Mutations at the interface of a nanobody and a ribonuclease 3 domain

The target is the double-stranded RNA-binding (DRBM) domain of ribonuclease 3 from Pediococcus pentosaceus: DHKSELQELLQKNGDVEIDYELVSEEGPENDLIFTVSVTADHKKLATGTGHSKKVAEQNAANQALQLLRR

The starting binder is a nanobody (VHH) of 124 residues: EVQLVESGGGLVKPGGSLRLSCAASGFLSDFIAIAWFRQAPGKEREFVSAILLGGEIHYADSVKGRFTISRDNAKNSLYLQMNSLRAEDTAVYYCAAAEELSGKYDSEGGYAYWGQGTLVTVSS

Predicted structure:
Amino acid sequence: DHKSELQELLQKNGDVEIDYELVSEEGPENDLIFTVSVTADHKKLATGTGHSKKVAEQNAANQALQLLRR
Amino acid sequence: EVQLVESGGGLVKPGGSLRLSCAASGFLSDFIAIAWFRQAPGKEREFVSAILLGGEIHYADSVKGRFTISRDNAKNSLYLQMNSLRAEDTAVYYCAAAEELSGKYDSEGGYAYWGQGTLVTVSS
Repeated sequence: DHKSELQELLQKNGDVEIDYELVSEEGPENDLIFTVSVTADHKKLATGTGHSKKVAEQNAANQALQLLRR
Repeated sequence: EVQLVESGGGLVKPGGSLRLSCAASGFLSDFIAIAWFRQAPGKEREFVSAILLGGEIHYADSVKGRFTISRDNAKNSLYLQMNSLRAEDTAVYYCAAAEELSGKYDSEGGYAYWGQGTLVTVSS
């Protein structure tokens, strides 16, 4: 679970506020693609996309992990 | 506008130590990542070390165990303690900062703000 991994990484040394925000929805009504942004203490880390908000959030968390981890 | 100013460079013999400082005009806590990079003559700029949001610290393999990165938020300063210096550590050292991730932490493309650099020369 990428969201849980990101939380563990960012909060291991103290409190960091993590938020996921819907940025856009695009495409036909029966095939929407969601774009979600993940922030840490109001600073944008990454975005992710998916066919549901949940998938977009997981992909945003995964992208943030790829930028912050080895 | 964020300004970064490095200091502490100089000439040192192999095996010696130096401590670099980077003073920031903004608040270091406002950055997702703050880092040291270096560039030897004729080579590309390479990652040395970074402190990330949440306190995660990374080092390049070539400096691990010899260099220690730290920061002092009250003084708005980033530091690099360099021990056991070698001739291959000779380079201009740059302080860099990112307000948002535009690339991976160990890539210079991830950082929007850069200092002018401070020269470290390790000579026998």

Residues are numbered sequentially along each chain, without an antibody numbering scheme. All structures and binding effects described here are computed, not measured.

The site on the target combines helical residues, including Leu9, Leu67 and Leu68, with the strand residues Ala40, Lys43 and Leu45 and the loop residues Asn13 and Arg69. In the starting design, Ile32 of the binder's CDR1 lies against the strand residues. CDR2 reaches target Leu9, Lys12, Asn13, Ala40 and Leu68, while CDR3 meets the stretch from Leu67 to Arg69. Each trial makes a mutation in the best binder so far, called the reference, and is judged against it.

Trial 1 concerns I32Q, and predicted binding worsens. Binder Ile32 packs against target Lys43 and Leu45, whereas the glutamine variant cannot be placed with confidence. A leucine and the hydrocarbon stem of a lysine make a nonpolar surface, which plausibly suits an amide less well.

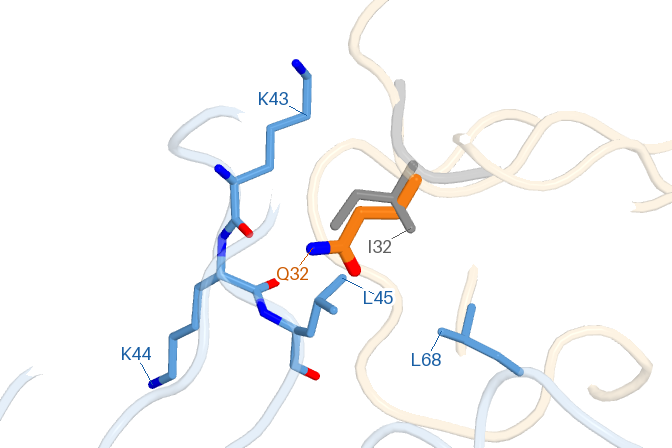
I32Q is overlaid on the reference pose, with the old side chain in gray, the new one in orange and target Lys43, Lys44, Leu45 and Leu68 in blue. Only one of the repeated predictions is pictured each time, with dashes for its possible hydrogen bonds; the discussion ignores those that don't recur across predictions.

In trial 2, the I32V variant shows essentially unchanged predicted binding. Valine keeps the branched, nonpolar character of isoleucine with one carbon fewer, which may be enough beside target Lys43 and Leu45. Its pose is uncertain, however, and the reference keeps Ile32.

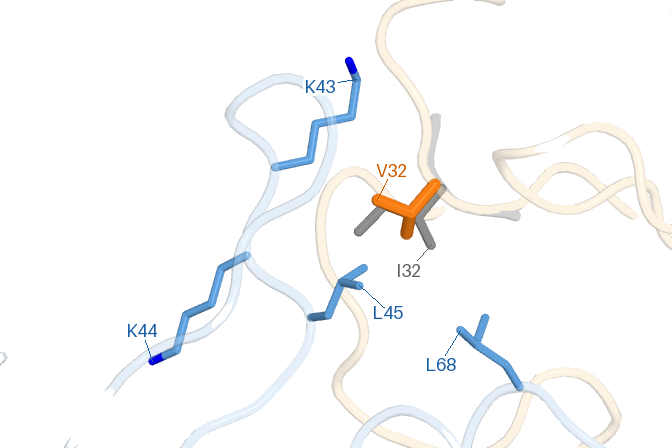
I32V is shown with target Lys43, Lys44, Leu45 and Leu68.

Binding with G103Y, in trial 3, is predicted to improve greatly. This CDR3 position only grazes target Leu67 as either glycine or tyrosine, so its own contacts do not explain the gain. Elsewhere, binder Ser29 gains a backbone hydrogen bond to target Lys43, binder Leu53 packs against the same lysine, and binder His58 meets target Arg70, while binder Tyr105 loses its packing against target Arg69. Replacing a flexible glycine may restrict the loop and shift how the whole binder sits. The G103Y variant becomes the reference.

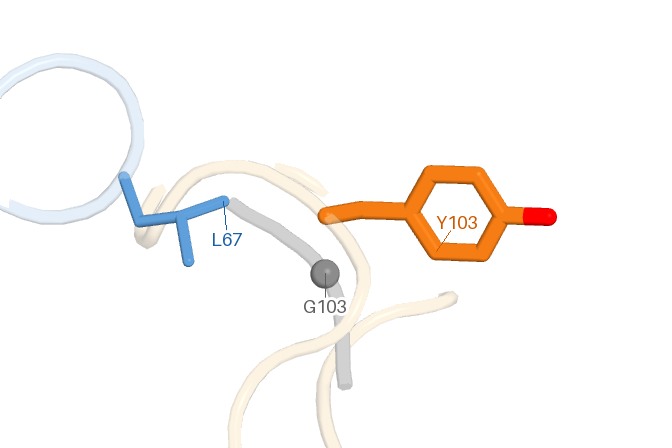
G103Y is shown with target Leu67.

Trial 4 examines G55E, and predicted binding holds. Gly55 in the binder's CDR2 makes only marginal contact with target Asn13. Glutamate packs against that residue and forms a backbone hydrogen bond to it, but the added contact brings no clear advantage, and the mutation is not kept.

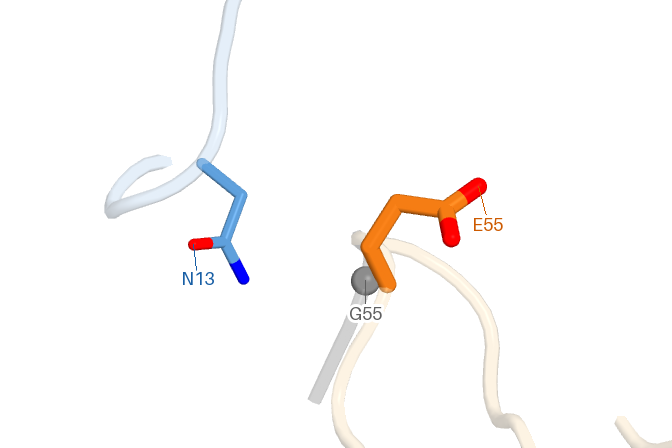
G55E is shown with target Asn13.

The K104H variant of trial 5 shows about the same predicted binding as the reference. Lys104 in the binder's CDR3 rests on target Leu67 and hydrogen bonds to the backbone of target Arg69 and Arg70. Histidine retains the packing and the bond to Arg69, which suggests that another hydrogen bond donor can do much of the same work. Lys104 stays.

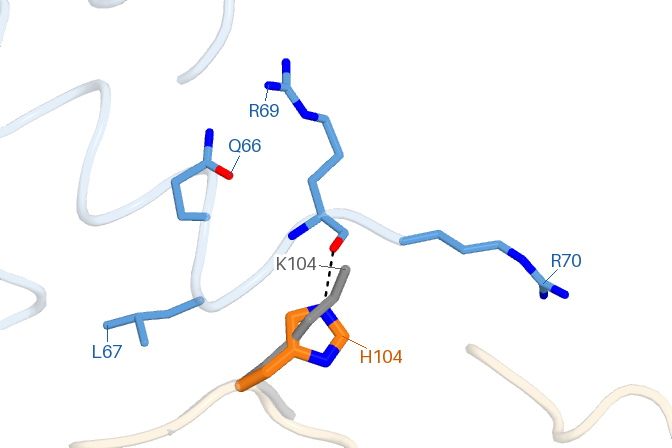
K104H is shown with target Gln66, Leu67, Arg69 and Arg70.

In trial 6, predicted binding with L53I improves. Leu53 in the binder's CDR2 contacts target Ala40 and Lys43, while isoleucine contacts Ala40 and Leu68. Packing is also gained between binder Glu100 and target Lys44, and regained between binder Leu101 and target Leu67. The two side chains are isomers, so shape is the likely cause: branching nearer the backbone seems to fit better between the target's strand and helix. The reference is now G103Y+L53I.

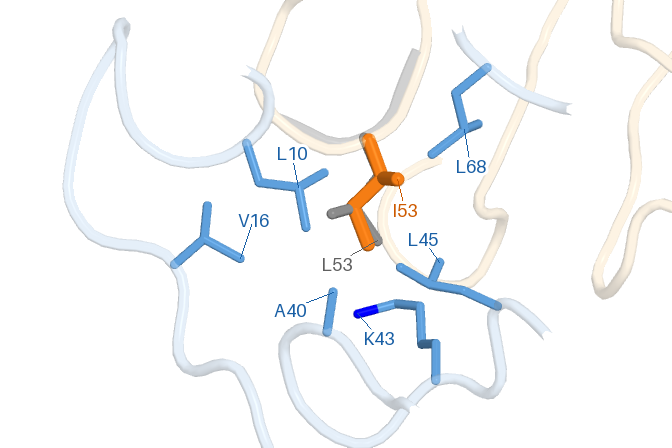
L53I is shown with target Leu10, Val16, Ala40, Lys43, Leu45 and Leu68.

The mutation in trial 7 is G55H, and predicted binding holds. Like glutamate, histidine turns the glancing contact of binder Gly55 with target Asn13 into packing and a backbone hydrogen bond. Such different side chains giving the same result implies that their chemistry matters little here. The reference is unchanged.

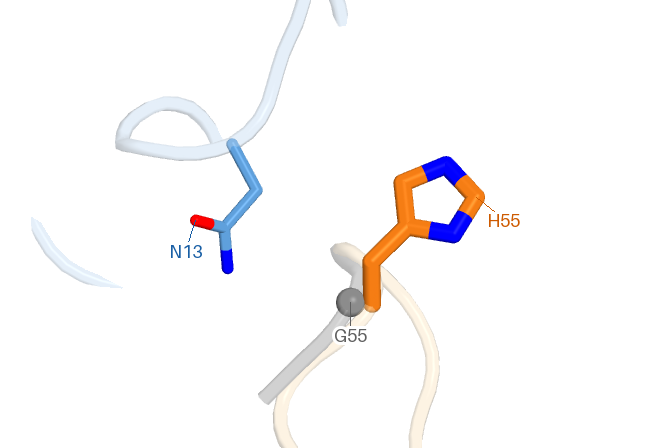
G55H is shown with target Asn13.

In trial 8, the K104D variant shows greatly reduced predicted binding. No reliable pose emerges, so the explanation rests on what is removed. Binder Lys104 donates hydrogen bonds to the backbone of target Arg69 and Arg70. Aspartate cannot donate them, and it offers little hydrocarbon to lay against target Leu67.

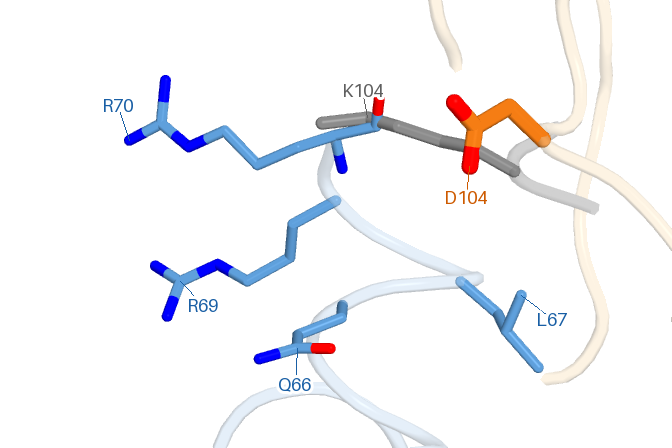
K104D is shown with target Gln66, Leu67, Arg69 and Arg70.

Binding with G54K, in trial 9, is predicted to worsen. Gly54 in the binder's CDR2 makes a backbone hydrogen bond to target Asn13. Lysine keeps it, packs against target Leu10 and Val16, bonds to the backbone of target Asp15 and forms a salt bridge with target Asp41. Binder Ile53 also reaches target Leu45, and binder Glu100 forms a salt bridge with target Lys44. However, binder Glu56 leaves target Leu9, and binder His58 loses its hydrogen bond to the backbone of target Leu68. These losses, perhaps with the cost of stripping water from a charged group, appear to outweigh the new contacts.

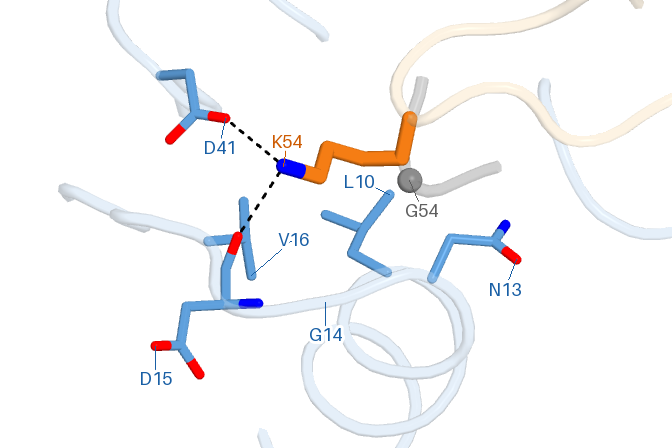
G54K is shown with target Leu10, Asn13, Asp15, Val16 and Asp41.

Trial 10 concerns L101W, and predicted binding worsens sharply. Leu101 in the binder's CDR3 sits against target Leu67, a simple pairing of aliphatic side chains. The tryptophan variant has no dependable pose, but its large, rigid ring may be too much for the space that leucine fills.

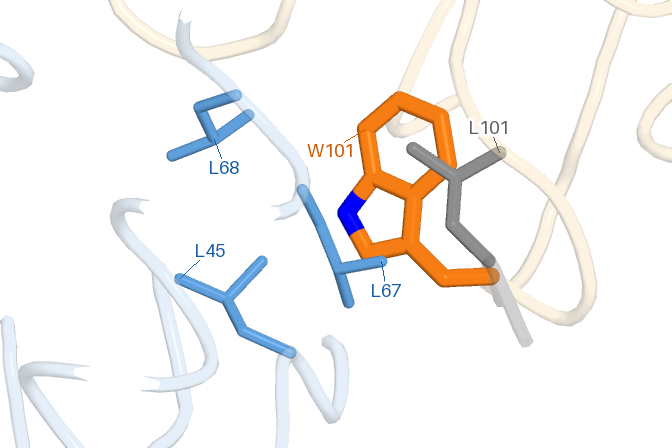
L101W is shown with target Leu45, Leu67 and Leu68.

The K104W variant of trial 11 shows much weaker predicted binding. Its placement on the target is uncertain. Tryptophan has a hydrogen bond donor, as lysine and histidine do, but its bulky ring probably cannot present that donor to the backbone of target Arg69 while also lying against Leu67.

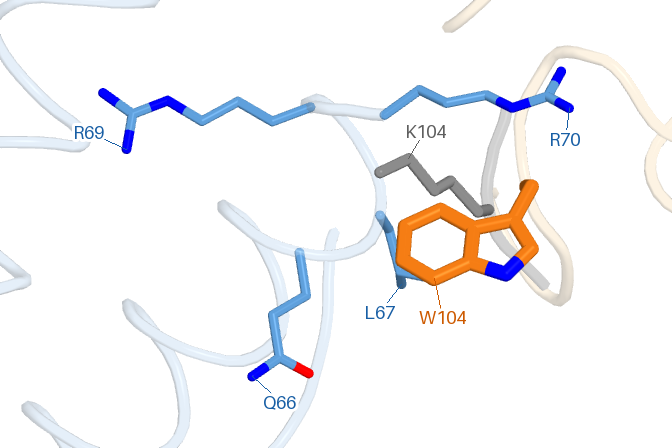
K104W is shown with target Gln66, Leu67, Arg69 and Arg70.

In trial 12, predicted binding with L101Q worsens greatly. Glutamine is close to leucine in size but would put a polar amide where binder Leu101 meets target Leu67. The model yields no trustworthy pose, so loss of this hydrophobic contact is only a likely explanation.

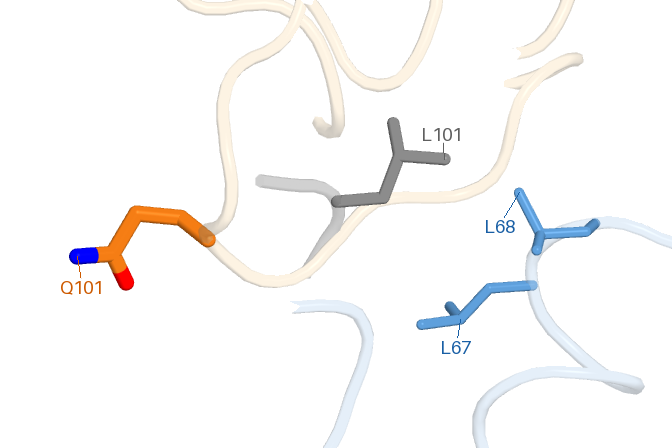
L101Q is overlaid on the reference pose, with target Leu67 and Leu68.

Trial 13 examines I53M, and predicted binding falls steeply. Binder Ile53 touches target Ala40 and Leu68. Methionine keeps Ala40 but exchanges Leu68 for target Leu10 and Lys43, and binder Glu100 loses its packing against target Lys44. Leucine also lacked the Leu68 contact, so the three variants together suggest that compact branching matters beyond hydrophobicity alone. The flexible methionine may also cost more to hold in place.

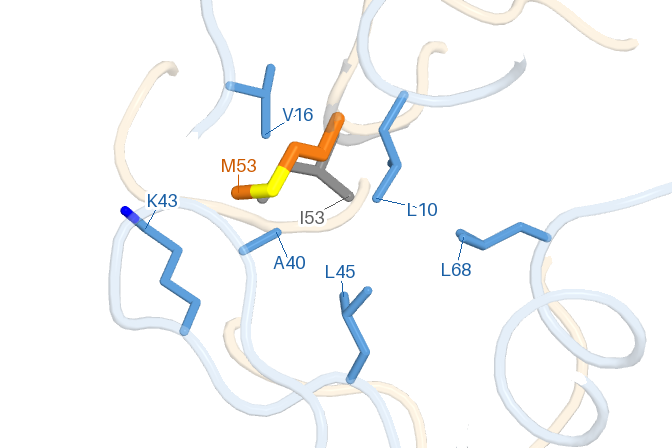
I53M is shown with target Leu10, Val16, Ala40, Lys43, Leu45 and Leu68.

In trial 14, the L101F variant shows greatly reduced predicted binding. Phenylalanine keeps the leucine's contact with target Leu67 and adds Leu68, while binder Lys104 and Tyr105 gain packing against target Arg70 and Arg69, respectively. Yet the hydrogen bond joining the backbones of binder Tyr105 and target Leu67 is lost, as is the packing of binder Glu100 against target Lys44. The ring seems to fit only by displacing other parts of CDR3.

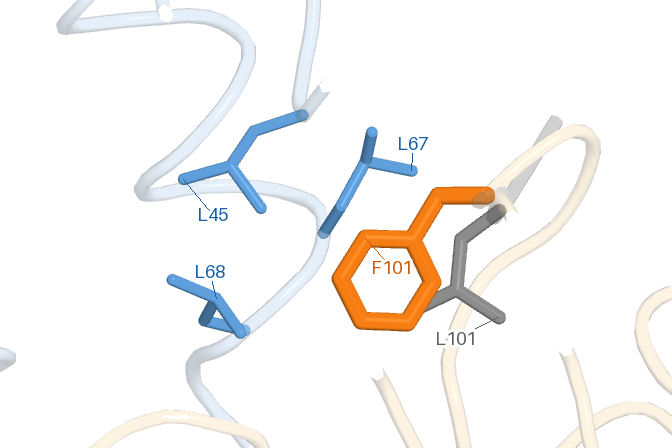
L101F is shown with target Leu45, Leu67 and Leu68.

Binding with I32N, in trial 15, is predicted to worsen. Asparagine trades the isoleucine's packing against target Lys43 and Leu45 for a hydrogen bond to the backbone of target Lys44. Binder Ile53 picks up target Leu45, but binder Lys104 comes off target Leu67, and a salt bridge between binder Asp61 and target Arg70 disappears. Together with I32Q and I32V, this points to a preference for nonpolar contact at position 32.

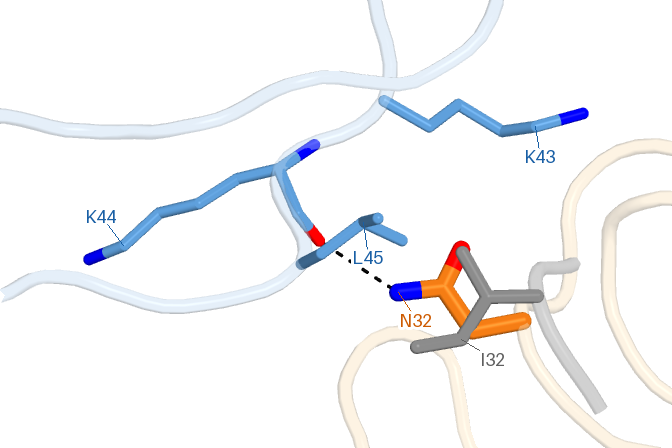
I32N is shown with target Lys43, Lys44 and Leu45.

The mutation in trial 16 is L101Y, and predicted binding worsens greatly. The variant cannot be positioned reliably, so what replaces the leucine's contact with target Leu67 is unknown. Tyrosine, phenylalanine and tryptophan all fare badly here, which suggests that a broad aromatic ring is a poor fit with or without a polar group.

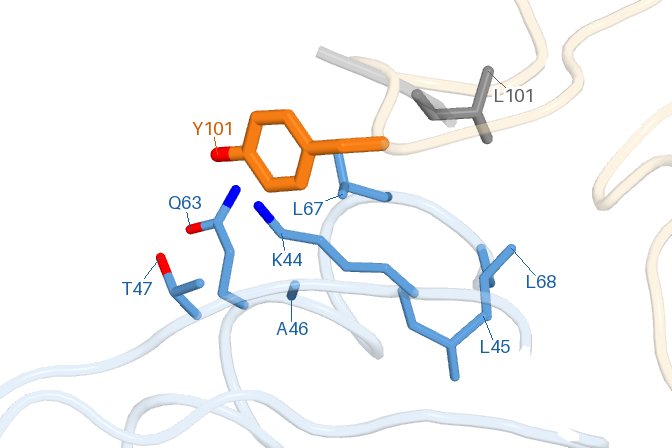
L101Y is overlaid on the reference pose, with target residues including Lys44, Leu45, Gln63, Leu67 and Leu68.

The K104M variant of trial 17 shows much weaker predicted binding. Methionine lies against target Arg70 but loses the lysine's contact with Leu67 and its hydrogen bonds to the target backbone. The salt bridge from binder Asp61 to target Arg70 and the packing of binder Glu100 against target Lys44 also go, and relief of a close approach between like charges, binder Lys64 and target Arg70, does not compensate. Methionine resembles lysine without the amino group, so that group is probably important.

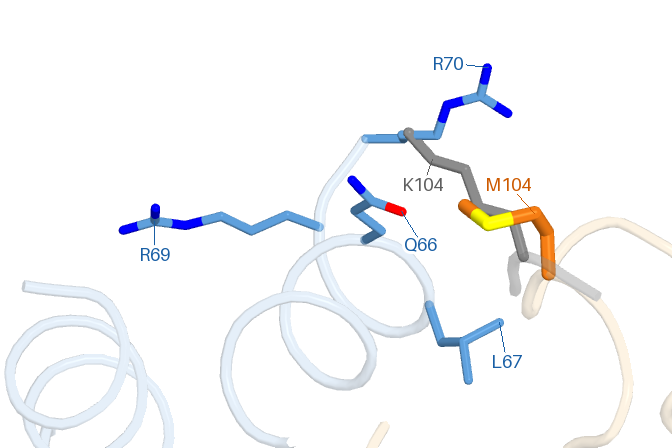
K104M is shown with target Gln66, Leu67, Arg69 and Arg70.

In trial 18, predicted binding with E56I improves. Glu56 in the binder's CDR2 packs against target Leu9 and forms a salt bridge with target Lys12, and isoleucine keeps only the packing. Binder Gly55 gains a backbone hydrogen bond to target Asn13 and binder His58 gains contact with target Arg69, although binder Asp61 loses its salt bridge with target Arg70. Exposed salt bridges often contribute little because water competes for both charges, and a nonpolar partner for Leu9 may be worth more. The reference becomes G103Y+L53I+E56I.

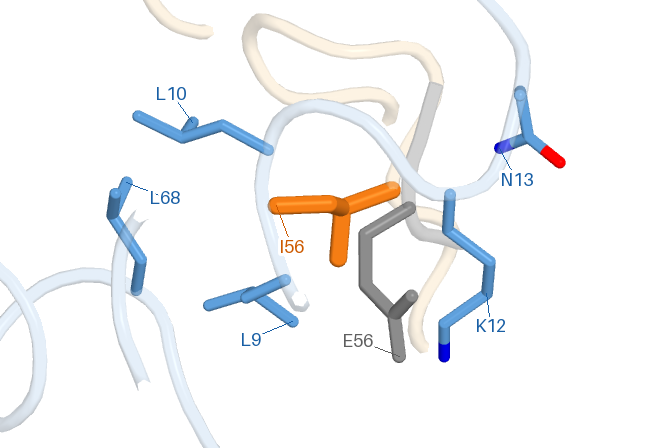
E56I is shown with target Leu9, Leu10, Lys12, Asn13 and Leu68.

Trial 19 concerns G55P, and predicted binding holds. Proline, like binder Gly55, makes a backbone hydrogen bond to target Asn13, and it adds packing there. Binder Gly54 loses its own bond to that asparagine, and binder His58 loses contact with target Arg69. The gains and losses may roughly cancel, and Gly55 is retained.

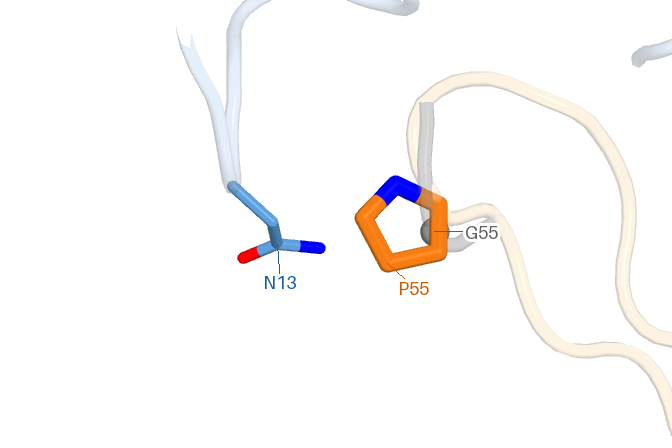
G55P is shown with target Asn13.

The best design overall is G103Y+L53I+E56I, which has a confidently modelled interface and is predicted to bind far better than the starting design: EVQLVESGGGLVKPGGSLRLSCAASGFLSDFIAIAWFRQAPGKEREFVSAILIGGIIHYADSVKGRFTISRDNAKNSLYLQMNSLRAEDTAVYYCAAAEELSYKYDSEGGYAYWGQGTLVTVSS

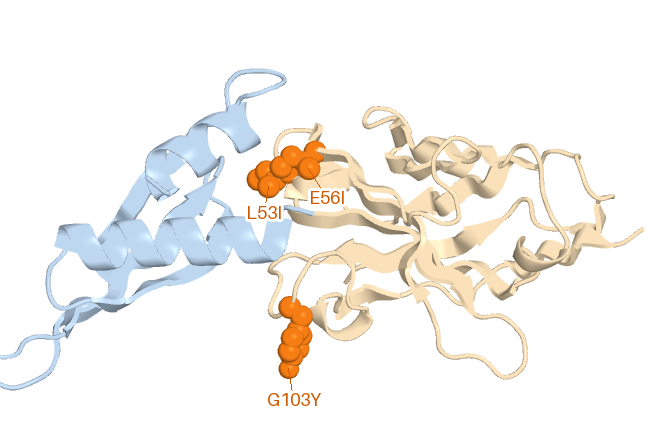
The final complex is shown with the target in pale blue, the binder in pale orange and the side chains changed by G103Y+L53I+E56I as orange spheres.

Against this target, the predictions favor a binder with closely fitted aliphatic side chains. These are isoleucine or valine at position 32 beside target Lys43 and Leu45, isoleucine at 53 against target Ala40, Lys43 and Leu68, isoleucine at 56 against target Leu9, and leucine at 101 against target Leu67. They also favor hydrogen bonds to the target backbone from Leu67 to Arg70, supplied by binder His58, the backbone of Tyr105, and lysine or histidine at 104. Tyrosine is strongly preferred to glycine at binder position 103, apparently for indirect reasons, while position 55 tolerates every replacement tried.

The predictions disfavor polar amides at binder positions 32 and 101, aromatic rings at 101, methionine at 53, lysine in place of Gly54, and aspartate, methionine or tryptophan at 104. In these models, a larger side chain that adds contacts is a poor exchange when it disturbs the existing hydrogen bonds to the target backbone.